# Reading a nanobody's interface with a DUF1987 protein

The nanobody studied here covered a mostly helical surface of a bacterial DUF1987 domain-containing protein, where leucines and isoleucines lay among charged side chains. All structures and binding outcomes are computer predictions, not measurements.

Target: MENLFIQGNTDTPTISFDTHKNSFEVSGKIMPEDAAKCFEPMRNWFIDHGKLLKNQTKIVFKLDYINLESCKELLNLLILVEKSILLEGNSIEIDWYVKENNSIVQDTGQDLAELIKIPVNFKKY

Starting nanobody: QVQLQESGGGLVQPGGSLRLSCAASGSISGLLLMGWYRQPPGKQREWVATIFNDGSTYYADSVKGRFAISRDNAKNTVYLQMNDLKPEDTAVYYCNAYYRKTDSWGQGTQVTVSS

Residues are numbered sequentially along each chain, without an antibody numbering scheme. The binder's framework and CDR2 lay against target Arg43 and a helical stretch from Asn76 to Ser84. Its CDR3 reached target Ala113 through Lys117, where a helix gave way to a loop. Each variant was made from, and compared with, the best design so far, called the incumbent.

## The three CDRs

The first mutation was Tyr98Trp, in CDR3. The tyrosine had packed against target Ile79, Lys83 and Lys117 while hydrogen-bonding to Glu82 and the backbone of Leu115. Predicted binding was reduced. The variant could not be placed reliably on the target, so its contacts were unknown. Tryptophan is larger and lacks the hydroxyl, and probably could not reproduce tyrosine's fit.

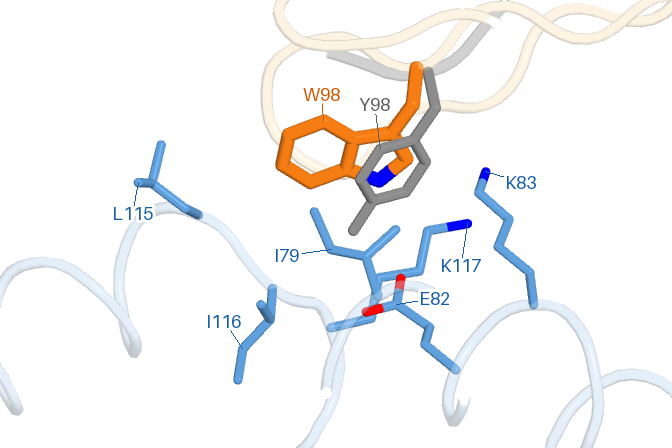
Tyr98Trp near target Ile79, Glu82, Lys83 and Leu115, with the old side chain in gray, the new one in orange and target residues in blue. Each close-up shows one of several predicted models, with close polar atoms joined by dashes; a bond that most other predictions lack is treated as absent in the text.

Asp54Gly removed a CDR2 side chain that only grazed target Asn76. The result was a predicted loss, with no dependable structure of the complex. So faint a contact hardly explained it, though glycine may have made the loop too flexible.

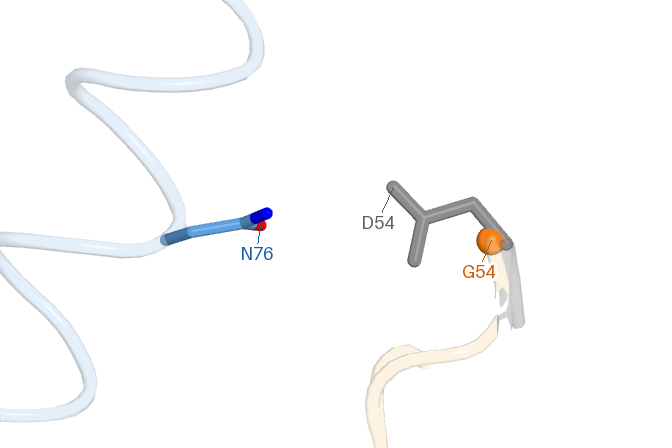
Asp54Gly beside target Asn76.

Tyr98Phe + Lys101Arg altered CDR3 in two places. Alongside the tyrosine's contacts, Lys101 had hydrogen-bonded to the backbone of target Ala113 and rested against Glu114 and Ile116. Predicted binding fell sharply, and the binder's position became uncertain. Phenylalanine has no hydroxyl and arginine has a broader charged tip, so either could have disrupted the hydrogen bonding.

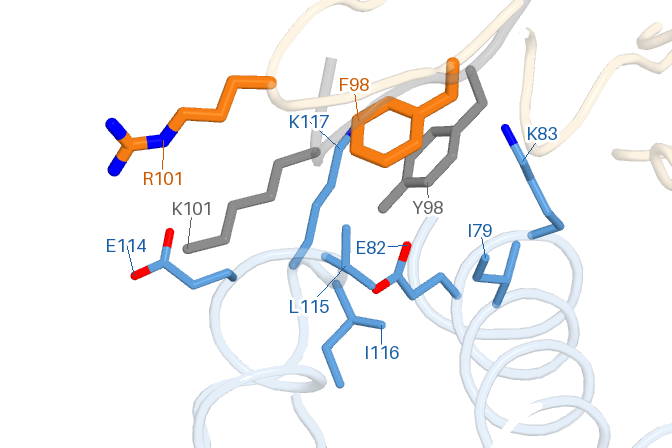
Tyr98Phe + Lys101Arg, laid onto the earlier design's pose, near target Ile79, Glu82 and Glu114 through Lys117.

Leu32Met changed a CDR1 residue that had no consistent contact with the target. It brought a predicted gain and became the incumbent. The methionine packed against target Leu75 and Ile79, suggesting that its longer, unbranched side chain reached a hydrophobic patch the leucine had missed.

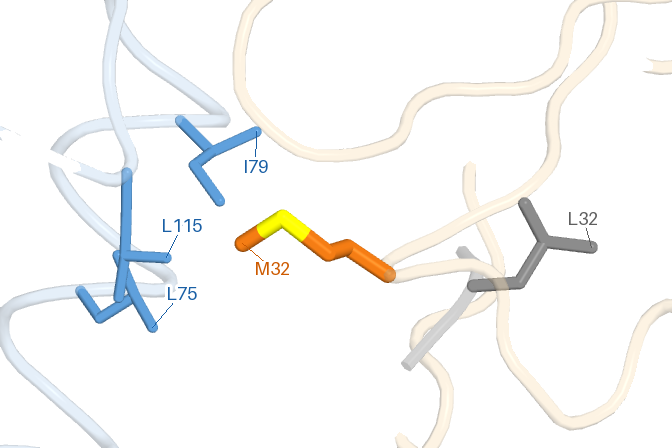
Leu32Met with target Leu75, Ile79 and Leu115.

Lys101His replaced the CDR3 lysine, which in this incumbent bonded to the backbone of target Ala113 and lay along Glu114, Leu115 and Ile116. A large predicted loss followed. Yet histidine hydrogen-bonded to the backbone of target Ala113, Glu114 and Ile116, and binder Met32 and Ser56 gained contacts, although binder Tyr58 left target Arg43. The added bonds were no guide to the outcome. A short, mostly neutral ring may have been a poor substitute for a flexible, positive chain beside target Glu114.

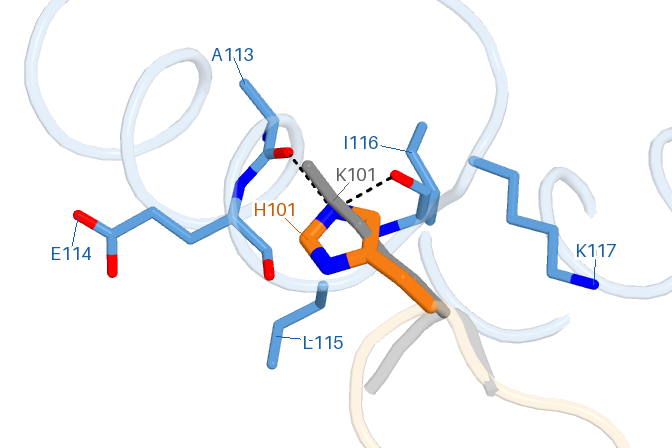
Lys101His against target Ala113 through Lys117.

## CDR2 and its neighboring loops

Gly30Ser + Phe52Trp combined a CDR1 position that had no lasting target contact with a CDR2 ring seated on target Asn76 and Ile79. Predicted binding was reduced. Ser30 stayed clear of the target, while the tryptophan lay on target Lys72, Leu75 and Asn76 in a shifted pose. Binder Leu33 lost target Ile79, and binder Tyr58 moved from target Arg43 to Glu73. The bulkier ring may have displaced the binder, but this variant could not separate the two mutations.

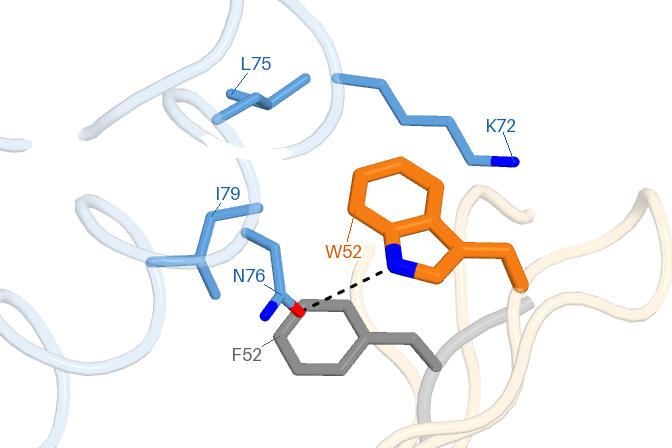
Phe52Trp among target Lys72, Leu75, Asn76 and Ile79.

Next came Ser56Thr + Arg100Lys. In CDR2, Ser56 had brushed target Asn76, and in CDR3, Arg100 had leaned on target Leu115. The pair produced a predicted loss. Lysine kept the Leu115 contact and threonine made no persistent one, leaving little to explain the decline.

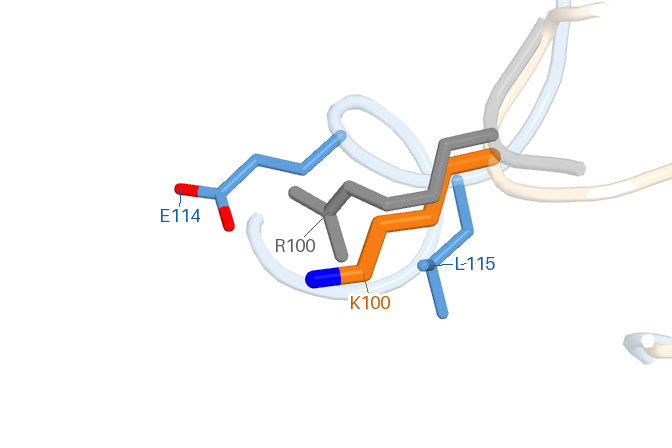
Arg100Lys beside target Glu114 and Leu115.

Phe52Thr + Tyr98Phe changed the CDR2 ring over target Asn76 and Ile79 together with the CDR3 tyrosine bonded to target Glu82 and Leu115. The predicted loss was large, and no trustworthy pose emerged. One mutation removed a broad hydrophobic surface and the other a hydroxyl, and either or both could have been responsible.

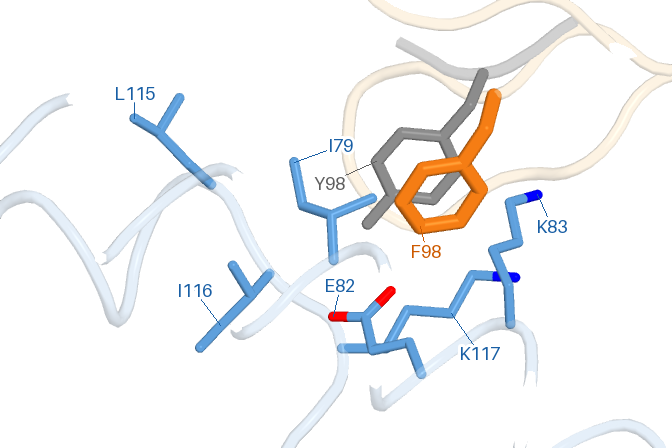
Tyr98Phe, laid onto the earlier design's pose, near target Ile79, Glu82, Lys83 and Leu115.

Ser56Thr was then tested alone, adding a methyl group to the serine that skimmed target Asn76. Predicted binding was greatly reduced. Threonine made only glancing contact with target Lys72, and binder Arg100 came away from target Leu115. Branching near the backbone may have disturbed CDR2, though the contacts did not account for so large an effect. The milder loss with Arg100Lys present suggested that the lysine had not driven that earlier decline.

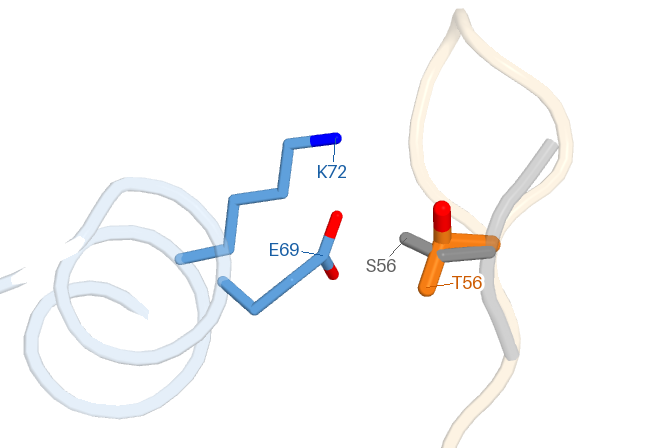
Ser56Thr near target Glu69 and Lys72, with the old binder laid onto the new pose.

Phe52Leu + Tyr58Ile exchanged two CDR2 rings for aliphatic side chains. The phenylalanine had covered target Asn76 and Ile79, and the tyrosine had lain against target Arg43. This gave a large predicted loss. The binder shifted, putting Leu52 on target Leu75 and Ile58 on target Asn76 and Ile79. Binder Leu31 and Leu33 reached target Leu115, but binder Met32 lost target Leu75, and framework Trp47 lost target Ile47. Hydrophobicity alone seemed insufficient to hold the original arrangement.

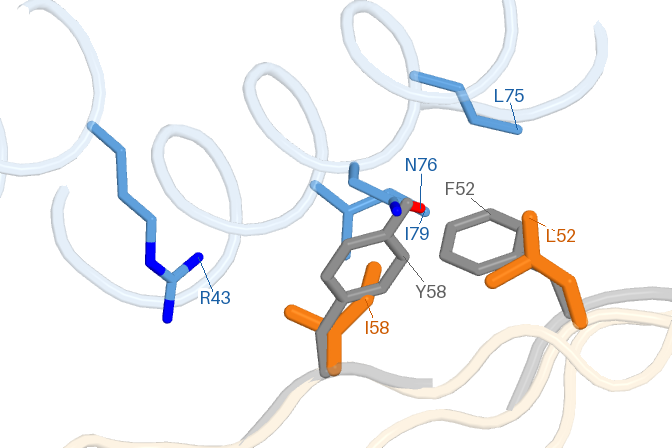
Phe52Leu + Tyr58Ile with target Arg43, Leu75, Asn76 and Ile79, the old binder laid onto the new pose.

Gly30Ser was tried by itself, at the CDR1 position that stood away from the target. Predicted binding declined. Serine made no steady contact either, but nearby Met32 lost its packing on target Leu75. Glycine may have allowed a loop shape that presented the methionine well. Since this mutation was costly alone, the earlier paired loss could not be pinned on Phe52Trp.

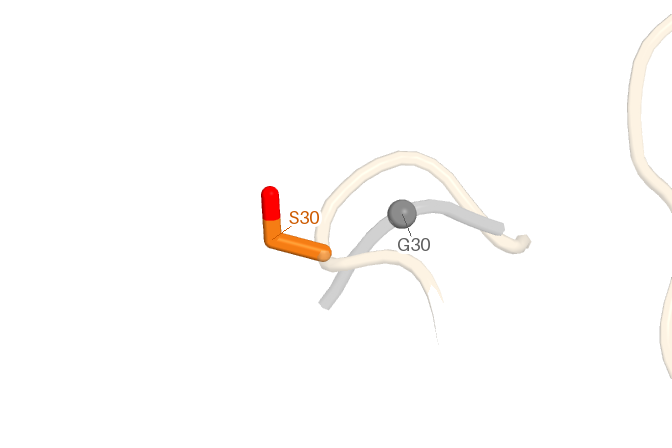
Gly30Ser, with no target residue close enough to be drawn.

## Around target Ile79 and Arg43

Tyr98Trp was revisited with Met32 present, the tyrosine still lying on target Ile79, Lys83 and Lys117 and bonding to Glu82 and Leu115. This time the predicted loss was large. Again the complex could not be modelled with confidence, so the CDR1 methionine had apparently not made the bigger ring acceptable.

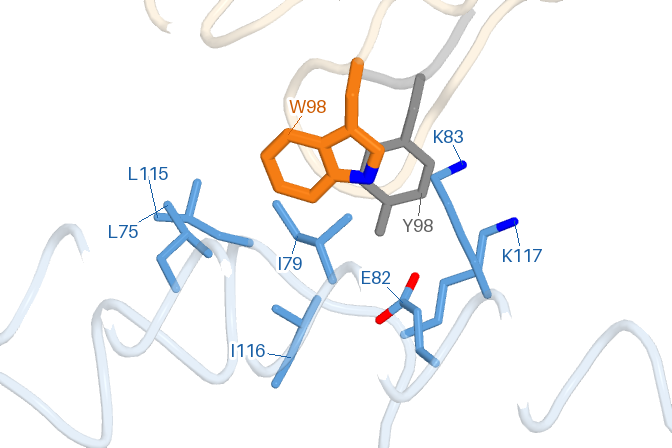
Tyr98Trp near target Leu75, Ile79, Glu82, Lys83 and Leu115.

Tyr98Ile put a shorter, branched hydrocarbon in place of the same tyrosine, with its Ile79 packing and its bonds to target Glu82 and Leu115. Predicted binding dropped steeply, and the pose was unresolved. Isoleucine has no side-chain hydrogen-bonding group, and with both smaller and larger replacements faring poorly, the site seemed to need tyrosine's particular reach and polar tip.

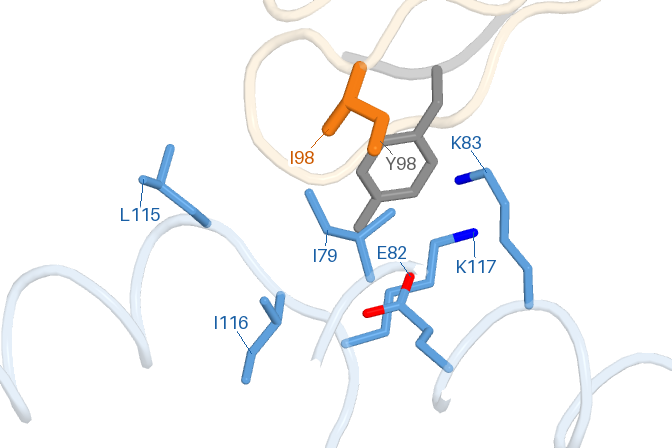
Tyr98Ile near target Ile79, Glu82, Lys83 and Leu115.

Leu33Ser + Tyr58Glu made two positions more polar. Leu33, in CDR1, had pressed on target Ile79 and Lys83, while Tyr58, in CDR2, had rested on target Arg43. The variant delivered a large predicted gain and became the incumbent. Glu58 formed a salt bridge with target Arg43 and packed on Ile47 and Leu80, whereas Ser33 only grazed target Ile79 and Lys83. That lysine now met binder Thr50, losing its contact with binder Tyr98 and its salt bridge with binder Asp103. Tyr98 gained packing on target Glu82. Either the new charge pair or the room freed at position 33 could have explained the result.

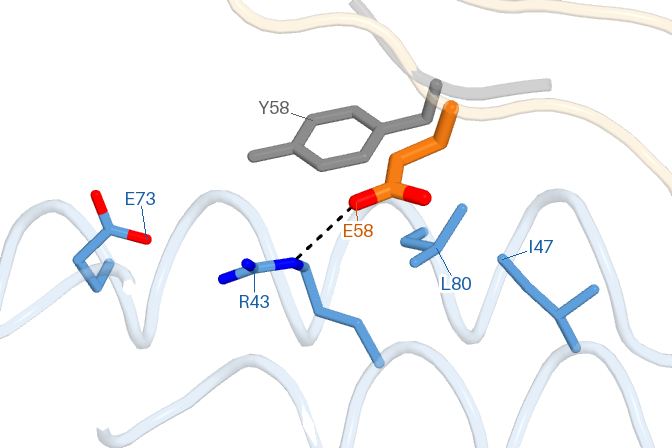
Tyr58Glu with target Arg43, Ile47, Glu73 and Leu80.

Tyr98Ile was repeated on this incumbent, where the tyrosine packed on target Ile79 and Glu82 and retained its bonds to Glu82 and the Leu115 backbone. Once more there was a large predicted loss, without a credible pose. The need for tyrosine seemed to persist even without its contact to target Lys83.

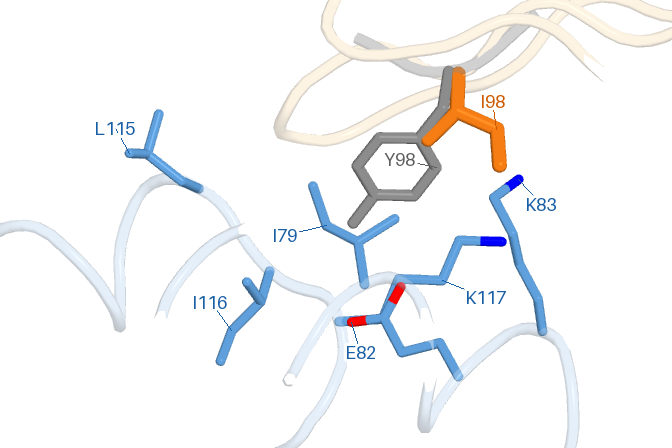
Tyr98Ile, laid onto the earlier design's pose, near target Ile79, Glu82 and Leu115.

Glu58Tyr restored the original CDR2 residue, replacing the glutamate that paired with target Arg43 and touched Ile47 and Leu80. Predicted binding improved, and this variant, still carrying Met32 and Ser33, became the incumbent. The tyrosine packed against target Arg43 and Leu80. Binder Phe52 also reached Leu80, while binder Met32 left target Ile79. A ring may have covered this partly hydrophobic surface better than a carboxylate could.

The reversion also isolated Leu33Ser as the source of the earlier predicted gain. A smaller side chain there probably let the surrounding residues settle more comfortably around target Ile79 and Lys83.

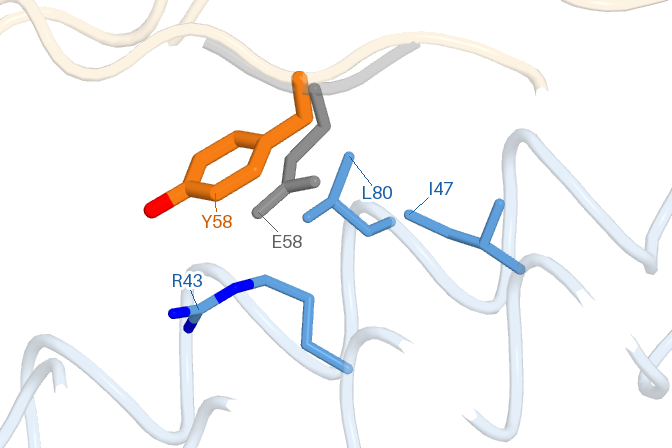
Glu58Tyr against target Arg43, Ile47 and Leu80.

## The binder's aspartates in CDR2 and CDR3

Asp54Asn neutralized a CDR2 aspartate that now sat near the like charge of target Glu73. Predicted binding was essentially unchanged, and the incumbent stayed. Asparagine lightly touched target Glu73 and Asn76, and binder Tyr58 gained a hydrogen bond to target Arg43. The repulsion had probably cost little. Together with the earlier glycine variant, this suggested that having a side chain here mattered more than its charge.

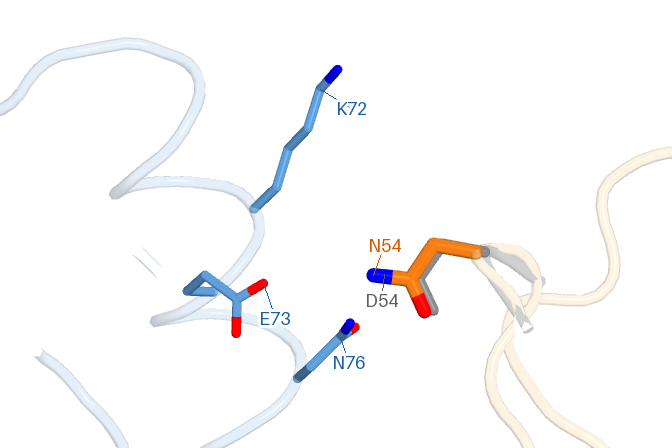
Asp54Asn near target Lys72, Glu73 and Asn76.

Asp103Leu replaced the CDR3 aspartate that formed a salt bridge with target Lys117. Predicted binding was much reduced, and the binder had no well-defined placement. Leucine is similar in shape but cannot pair with a charge, so it probably left the lysine without a partner.

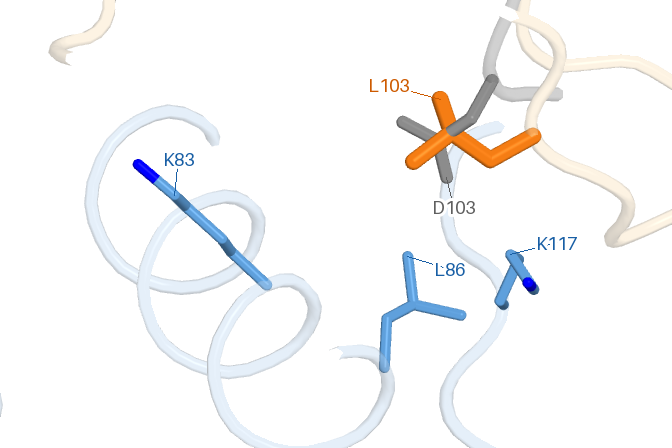
Asp103Leu near target Lys83, Leu86 and Lys117.

## What the target wants from a binder

The best design overall carried Leu32Met + Leu33Ser. It showed a large predicted gain over the starting nanobody, and its interface was modelled with confidence.

Final nanobody: QVQLQESGGGLVQPGGSLRLSCAASGSISGLMSMGWYRQPPGKQREWVATIFNDGSTYYADSVKGRFAISRDNAKNTVYLQMNDLKPEDTAVYYCNAYYRKTDSWGQGTQVTVSS

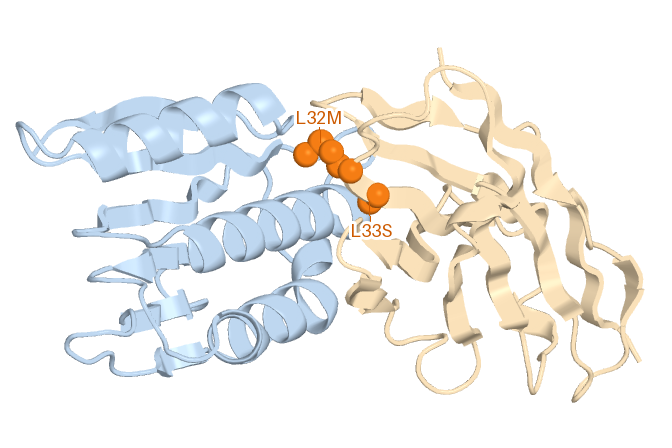
The whole final complex, with the target in pale blue, the binder in pale orange and the side chains that differ from the start as orange spheres.

In CDR1, the predictions favored a flexible hydrophobic side chain at position 32, where methionine finally rested on target Leu75 and Leu115, and a small one at position 33. In CDR2, they favored keeping Phe52 over target Asn76, Ile79 and Leu80, although it was never mutated alone. At position 58, tyrosine against target Arg43 and Leu80 was preferred to a salt-bridging glutamate.

In CDR3, they favored Tyr98 for packing on target Ile79 and hydrogen bonding to Glu82 and the Leu115 backbone. They also favored Lys101 along target Ala113 through Ile116, and an acidic residue at position 103 facing target Lys117. Binder Tyr37, Trp47, Thr50 and Asn96 surrounded target Lys83 but were untested. Binder Arg100, which ended up paired with target Glu114, was never changed alone.

The predictions argued against replacing Tyr98, putting histidine at 101 or making 103 hydrophobic. They also discouraged serine at 30, glycine at 54 and threonine at 56, even though those positions had little or no contact with the target.